# Designing a helical binder for VraR

How can a small protein cover an oily patch with charges along its rim? That is the problem posed by this site on the response regulator protein VraR from an Anaerolineales bacterium. Its helices and loops offer phenylalanines, leucines and methionines alongside glutamates and arginines. A binder must shelter the former from water without stranding the charges of the latter.

Target sequence: MITIVIADDHPIARAGIHNLLSSDPDLIIVGEAENGMEAQELVEKLRPDILLLDLKMPGPRPADIERHVRTNYPETITLVLTAHDRDVYLADMIAAGVRGYFSKSVRGETLIKAIHRAVEGESLITNEQMERVKHWQESRNGKREELTEREMEILFLMCRGFNNASISKELGITRRTTAFHITNMLKKLGVNSRQKAITWAYENLMDDFHFG

Starting design, a minibinder of 94 residues: MSEESEEERDRRRRRRSLKRFIRKELKEMDKEAKGFDDSEVRAQYNFIKNKILRELEEVDDNDRDSLYKLLRKLFFLYFFFVKELLREAEKKSS

The two are predicted to dock like this:
Amino acid sequence: MITIVIADDHPIARAGIHNLLSSDPDLIIVGEAENGMEAQELVEKLRPDILLLDLKMPGPRPADIERHVRTNYPETITLVLTAHDRDVYLADMIAAGVRGYFSKSVRGETLIKAIHRAVEGESLITNEQMERVKHWQESRNGKREELTEREMEILFLMCRGFNNASISKELGITRRTTAFHITNMLKKLGVNSRQKAITWAYENLMDDFHFG
Amino acid sequence: MSEESEEERDRRRRRRSLKRFIRKELKEMDKEAKGFDDSEVRAQYNFIKNKILRELEEVDDNDRDSLYKLLRKLFFLYFFFVKELLREAEKKSS
Repeated sequence: MITIVIADDHPIARAGIHNLLSSDPDLIIVGEAENGMEAQELVEKLRPDILLLDLKMPGPRPADIERHVRTNYPETITLVLTAHDRDVYLADMIAAGVRGYFSKSVRGETLIKAIHRAVEGESLITNEQMERVKHWQESRNGKREELTEREMEILFLMCRGFNNASISKELGITRRTTAFHITNMLKKLGVNSRQKAITWAYENLMDDFHFG
Repeated sequence: MSEESEEERDRRRRRRSLKRFIRKELKEMDKEAKGFDDSEVRAQYNFIKNKILRELEEVDDNDRDSLYKLLRKLFFLYFFFVKELLREAEKKSS
């Protein structure tokens, strides 16, 4: 008997997964969560063998959910099931400790087999996925999550279309100081232009908000 | 008096400046958000904005991580705002 919590904020997706997993009598769905806070609460309460985690839900960042689970409930194995297969999400979740990372288009038979293999102690992260993470890490060089408060302010003003002179005036710093912060910020983000930094912000900072 | 002490004072000033920055940017966005026609979009904007403001009033000036998270929420609100402006522009060009 393998106990499973499903965490996905789309009711139709949850129902489809429920029906698929019901075809295997060894798999028992013990709870369903529609946001990250519920997912953490159900893992604490029910101590499932498997957490099937969607990446796009209100609440804590999925990587933070997994770090919490791995630290406090190490017998719970997390498998990601997502429509959003981007290198940054894959890298974050692998670093957090997930045992598998699957597209929602995965065949149901494959997912059921993966659940059984994960309970038996297998990591389901593929060599292709590890190469994607390695390539992504090599292209980024450094800790992007560690932008300073000043660098974040400057990035925000850049997103709003401010040039270096306007940024300097707005923040009460010299143009030389502004340029210094931008150079450091671009290096930390692993990008080589203002436009790429703005694109990075669009792609990466919308995922930090939990809207419930 | 040591340089570490001066650096600590400078960091505290910067965190107070960060709170002022967030408030200022919310006020600027608020002026432009009054132009949204869709009442549901305005309600969503106001909900997020008011959540940021409430958290900003409660956060300790020494709690850098919480201030940093609020700045991230400001990014989210701005990108939500830009996305909704683009949707309105698409409707007008159709």

All structures and effects here are computer predictions, unconfirmed by experiment. Each trial is compared with the parent sequence, the best design up to that point. Replaced residues belong to the binder, and the residues they contact belong to the target.

## Around the target's Phe156

What does Lys73→Arg + Tyr78→Phe do? Both sit in binder helix 3. Lys73 has no lasting contact, while Tyr78 lies against Phe156, Cys159 and Arg160 and hydrogen-bonds to the Cys159 backbone.

The pair is predicted to be tolerated, with no real gain, so the parent sequence stays. Phe78 keeps the packing without the hydrogen bond, Arg73 reaches Phe209, and binder Tyr68 loses contact with Met152. The hydroxyl may be dispensable, or the new contact may offset its loss.

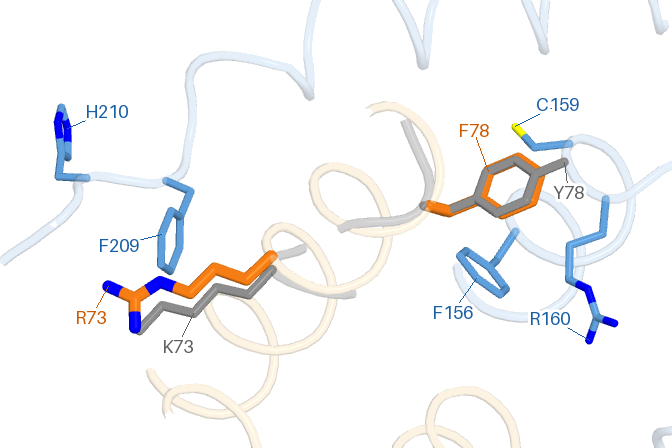
Tyr78→Phe + Lys73→Arg, with old side chains in gray, new ones in orange, and target residues, including Phe156, Cys159, Arg160 and Phe209, in blue. Only one of the repeated predictions is pictured each time, with dashes for its possible hydrogen bonds; the text counts only contacts that most of the models share.

How does Phe21→Asn + Lys24→His fare? In helix 1, Phe21 nestles among Glu153, Phe156, Leu157 and Leu171, and Lys24 forms a salt bridge with Glu170.

The variant scores far below the parent sequence. No reliable binding pose emerges. Small, polar asparagine probably covers the oily patch poorly, and mostly neutral histidine is a weak partner for glutamate, but the two effects cannot be separated.

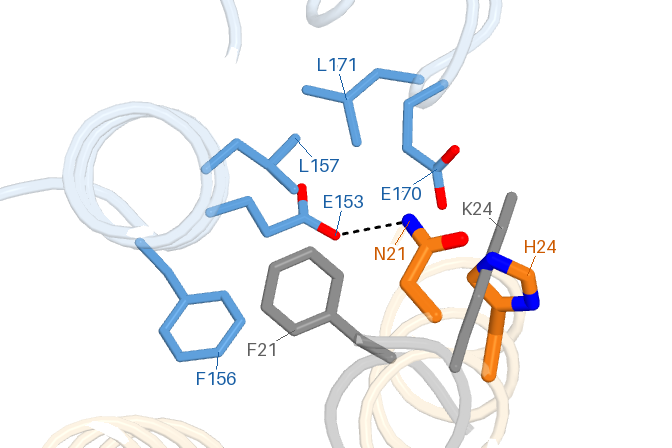
Phe21→Asn + Lys24→His near target Glu153, Phe156, Leu157, Glu170 and Leu171.

What follows from Phe75→Leu? This helix 3 ring sits among Leu155, Phe156, Cys159, Ala201 and Leu205.

The modelled interaction gets much weaker, and the binder's placement becomes uncertain. Leucine is still hydrophobic, so the pocket seems to need the ring's size or flat shape as well.

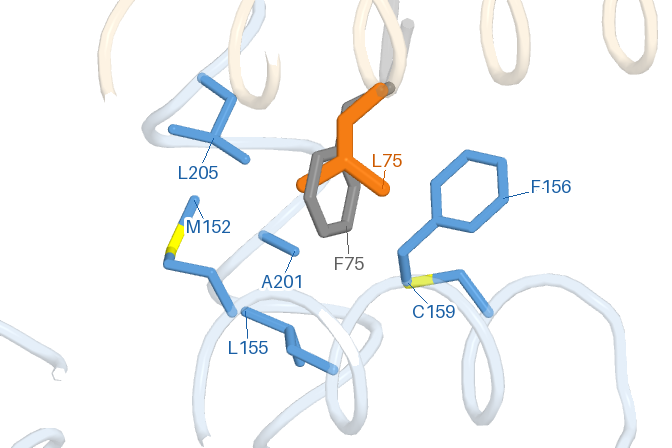
Phe75→Leu among target Met152, Leu155, Phe156, Cys159, Ala201 and Leu205.

## Beside the target's Glu149 and Met152

What is the effect of Arg64→Glu + Leu71→Arg in helix 3? Arg64 only grazes Glu149, and Leu71 rests on Met152.

The calculation strongly disfavors the pair and yields no trustworthy pose. Glu64 would bring negative charge toward an acidic edge, and Arg71 would put a charge against methionine. Either could be responsible.

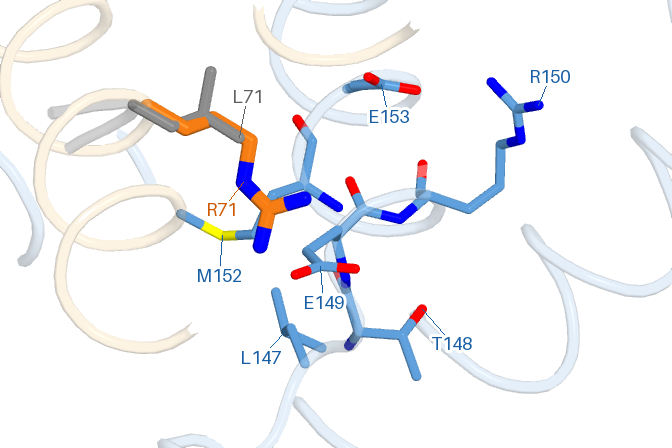
Leu71→Arg overlaid on the earlier design's pose, near target Glu149, Arg150, Met152 and Glu153.

And Tyr68→Met, in the same helix? Tyr68 hydrogen-bonds to the Leu147 backbone and leans on Leu147, Glu149 and Met152.

This replacement is predicted to be advantageous and enters the parent sequence. Met68 keeps Glu149 and Met152 but gives up Leu147. Fewer contacts do not explain a gain, though a flexible chain may fit here more easily than a rigid ring.

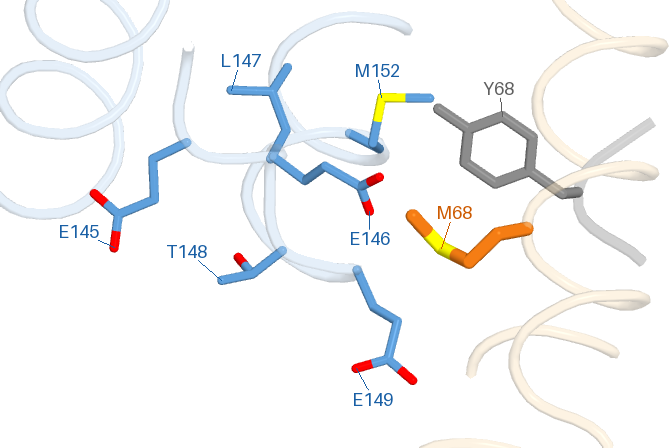
Tyr68→Met beside target Leu147, Glu149 and Met152.

## The faces of binder helices 2 and 3

Where does Phe47→Met lead? Phe47, in helix 2, lies on Phe211 in the target's tail.

The variant scores about level with the parent sequence and is set aside. Met47 touches the same ring, suggesting that this contact does not require an aromatic partner.

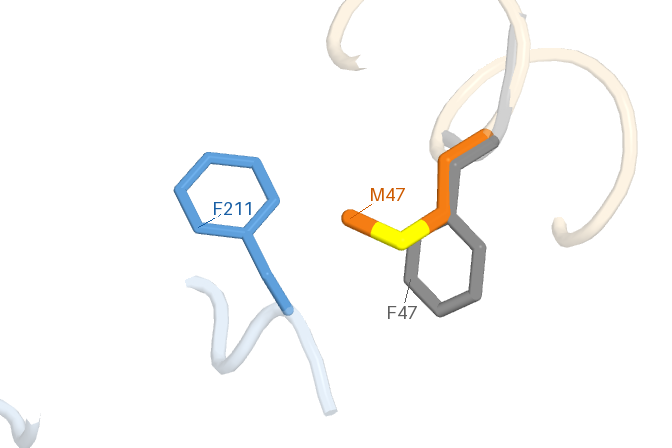
Phe47→Met by target Phe211, with the old binder overlaid on the new pose.

What about Phe75→Ala, at the helix 3 position surrounded by Leu155, Phe156, Cys159, Ala201 and Leu205?

It is predicted to be severely damaging, and no dependable pose is found. A methyl group would leave the pocket largely empty. Together with the leucine trial, this marks Phe75 as a likely anchor.

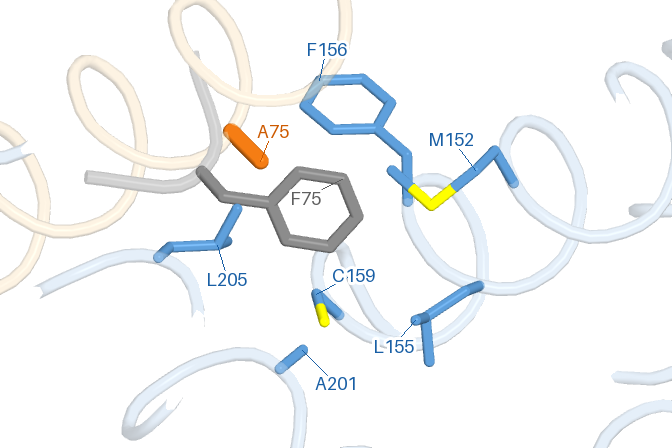
Phe75→Ala among target Met152, Leu155, Phe156, Cys159, Ala201 and Leu205.

How does the calculation treat Tyr78→Gln + Phe79→Ile? Tyr78 covers Phe156, Cys159 and Arg160 and bonds to the Cys159 backbone. Its helix 3 neighbour Phe79 meets Cys159, Ala201, Tyr202 and Met206.

The pair scores far below the parent sequence, with no credible docking. Removing both rings probably strips away much of the nonpolar cover around Cys159, although neither replacement is tested alone.

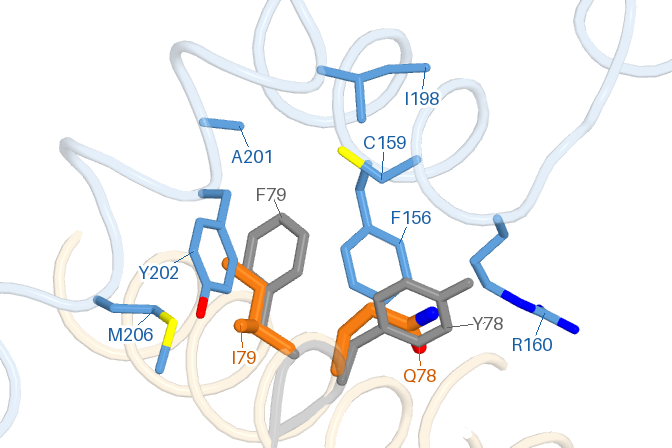
Phe79→Ile + Tyr78→Gln overlaid on the earlier design's pose, near target Phe156, Cys159, Arg160, Tyr202 and Met206.

What happens with Lys73→Met + Leu74→Phe, also in helix 3? In the current parent sequence, Lys73 touches Phe209 and Leu74 touches Phe156.

The modelled interaction weakens sharply. With no reliable pose to inspect, one guess is that the larger Phe74 crowds Phe156, though Met73 may contribute.

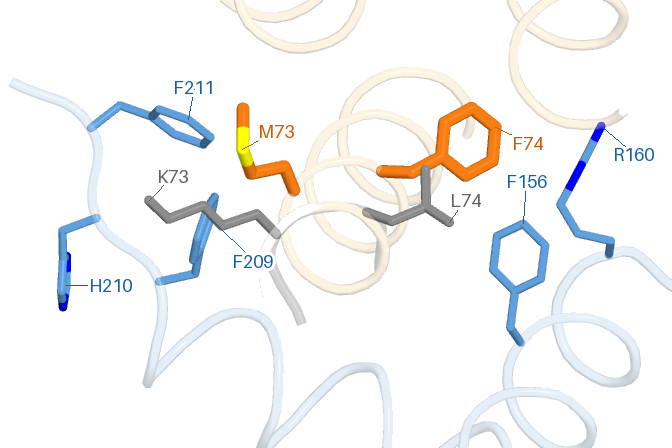
Lys73→Met + Leu74→Phe near target Phe156, Arg160, Phe209 and Phe211.

What does Lys51→Leu + Leu74→Phe bring? Lys51, in helix 2, just brushes Phe211, while Leu74 rests against Phe156.

This pair is predicted to be very harmful too, leaving the pose unresolved. Phe74 is common to both trials and is therefore the likelier cause, but it is never isolated.

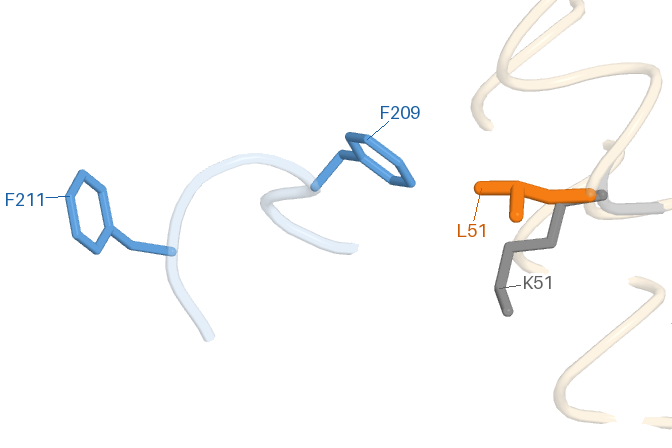
Lys51→Leu near target Phe209 and Phe211.

How does Glu40→Asp + Phe47→Trp compare? In helix 2, Glu40 lies near the like charge of the target's Glu34, and Phe47 contacts Phe211.

The pair is predicted to be harmless but no better, and is not kept. Asp40 has no persistent partner, and Trp47 still meets Phe211. Position 47 appears to accept several large nonpolar shapes.

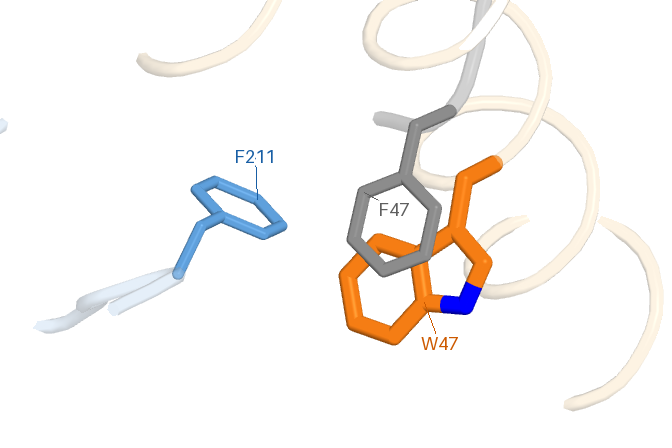
Phe47→Trp next to target Phe211.

## Binder helix 1 and the rim of the site

What comes of Glu25→Met + Lys73→Gly? Glu25, in helix 1, touches Phe156 and forms a salt bridge with Arg160, but sits near negatively charged Glu170. Lys73 lies against Phe209.

The modelled interaction gets stronger, and both replacements join the parent sequence. Met25 spreads over Phe156, Leu157 and Arg160, while Gly73 hardly reaches Phe209. Binder Glu28 takes over the Arg160 salt bridge, though it too is near Glu170. Binder Phe76 gains Phe211, and binder Ile48 loses Phe209. Extra nonpolar cover with the salt bridge preserved is a plausible reason, but the credit belongs to the pair.

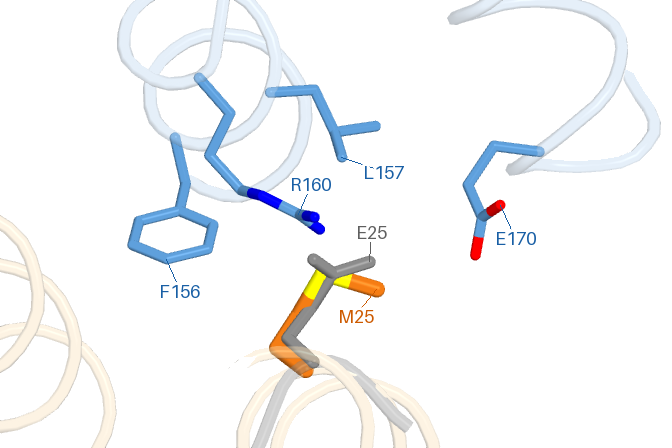
Glu25→Met beside target Phe156, Leu157, Arg160 and Glu170.

What does Glu6→Pro change? Glu6 lies early in helix 1 and has no stable target contact.

The calculation is essentially indifferent, and the parent sequence stands. Pro6 also stays clear of the target. Proline disrupts helices, but this close to the chain's start it probably disturbs little.

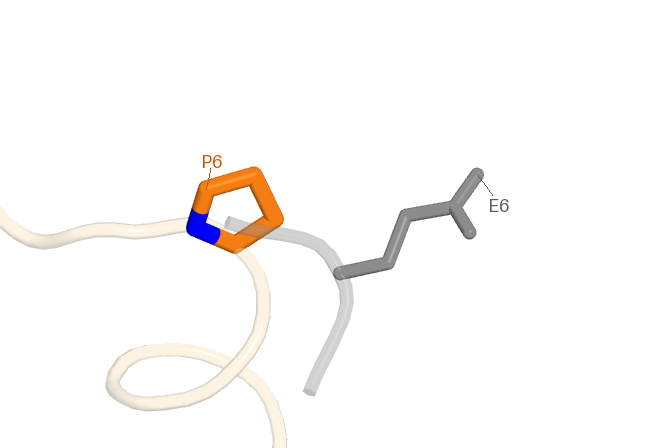
Glu6→Pro, with the old binder overlaid on the new pose and no target residue close enough to draw.

How does Leu18→Thr + Ile48→Met turn out? Leu18, in helix 1, lies against Glu149 and Glu153, and Ile48, in helix 2, against Phe211.

The pair is favored by the calculation and carried forward. Thr18 hydrogen-bonds to Glu153, and Met48 keeps the Phe211 contact. A hydroxyl plausibly suits this acidic spot better than leucine does, though Met48 may also help.

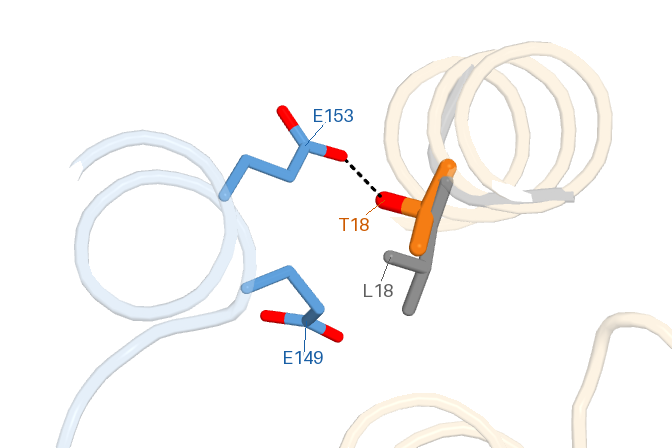
Leu18→Thr near target Glu149 and Glu153, with the old binder overlaid on the new pose.

What is the result of Ser39→Glu + Gln44→Arg? Neither helix 2 residue holds on to the target.

The variant scores much the same as the parent sequence and is left behind. The new side chains find no lasting partners either, so their charges presumably face water.

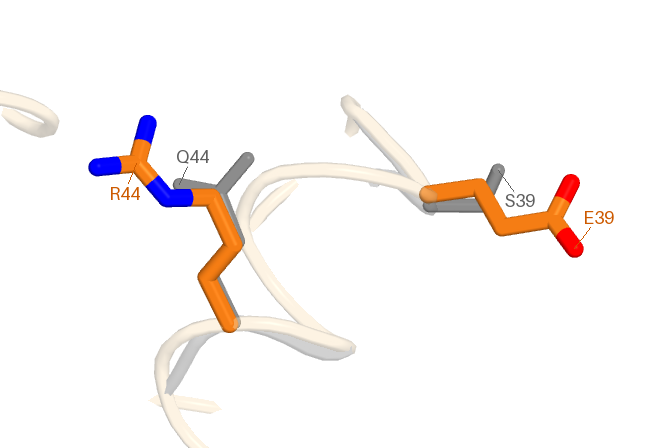
Gln44→Arg + Ser39→Glu, with the old binder overlaid on the new pose and no target residue close enough to draw.

What does Phe21→Thr + Met48→Lys do? Phe21 spans Glu153, Phe156, Leu157 and Leu171 from helix 1, and Met48 rests on Phe211 from helix 2.

The pair is predicted to be highly damaging and is dropped. Thr21 retains only Glu153, and Lys48 trades Phe211 for a salt bridge with Asp208. Nearby contacts shift, with binder Met25 losing Arg160 and binder Ile52 moving from Phe209 to Phe211. The new charge pair seems unable to repay the lost nonpolar packing. Both trials that remove Phe21 fare badly, though each includes a second replacement.

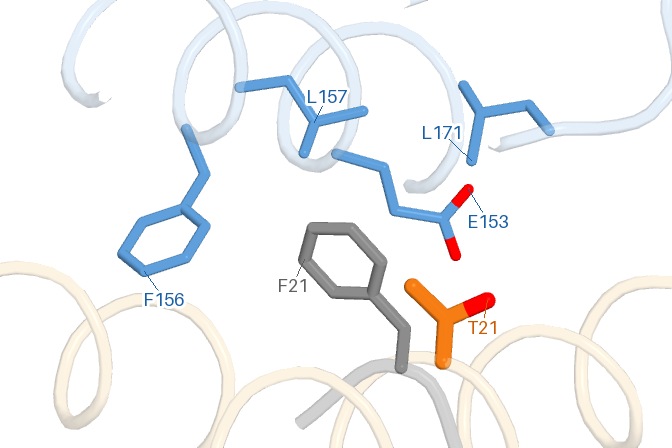
Phe21→Thr beside target Glu153, Phe156, Leu157 and Leu171.

## The whole interface

The best design carries Leu18→Thr + Glu25→Met + Ile48→Met + Tyr68→Met + Lys73→Gly. It scores far above the starting design, and its interface is predicted with confidence.

Final sequence: MSEESEEERDRRRRRRSTKRFIRKMLKEMDKEAKGFDDSEVRAQYNFMKNKILRELEEVDDNDRDSLMKLLRGLFFLYFFFVKELLREAEKKSS

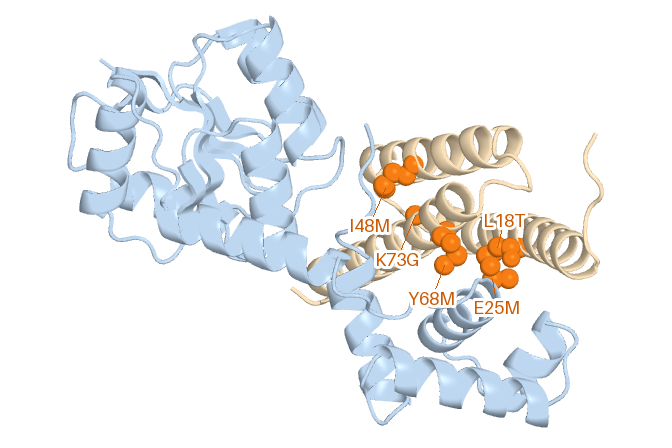
The final complex, with the target in pale blue, the binder in pale orange, and side chains that differ from the start as orange spheres.

The predictions favor an aromatic core on the binder. The firmest case is Phe75, in the pocket between target Phe156 and Leu205. Paired trials also support keeping Phe21 over target Leu157 and Leu171, and rings at 78 and 79 around target Cys159.

Around that core, the calculations favor methionine at binder position 68 and, within pairs, methionine at 25 and 48 and threonine at 18. Position 47 accepts phenylalanine, methionine or tryptophan. At the rim, the final model matches opposite charges: binder Arg14, Arg15, Lys24 and Arg64 meet target glutamates, and binder Glu28 meets target Arg160.

The predictions argue against shrinking the core rings. Less certainly, they warn against enlarging binder Leu74, placing charges at 48 or 71, and reversing the charge at 64. Replacements at 6, 39, 40 and 44 show no computed benefit.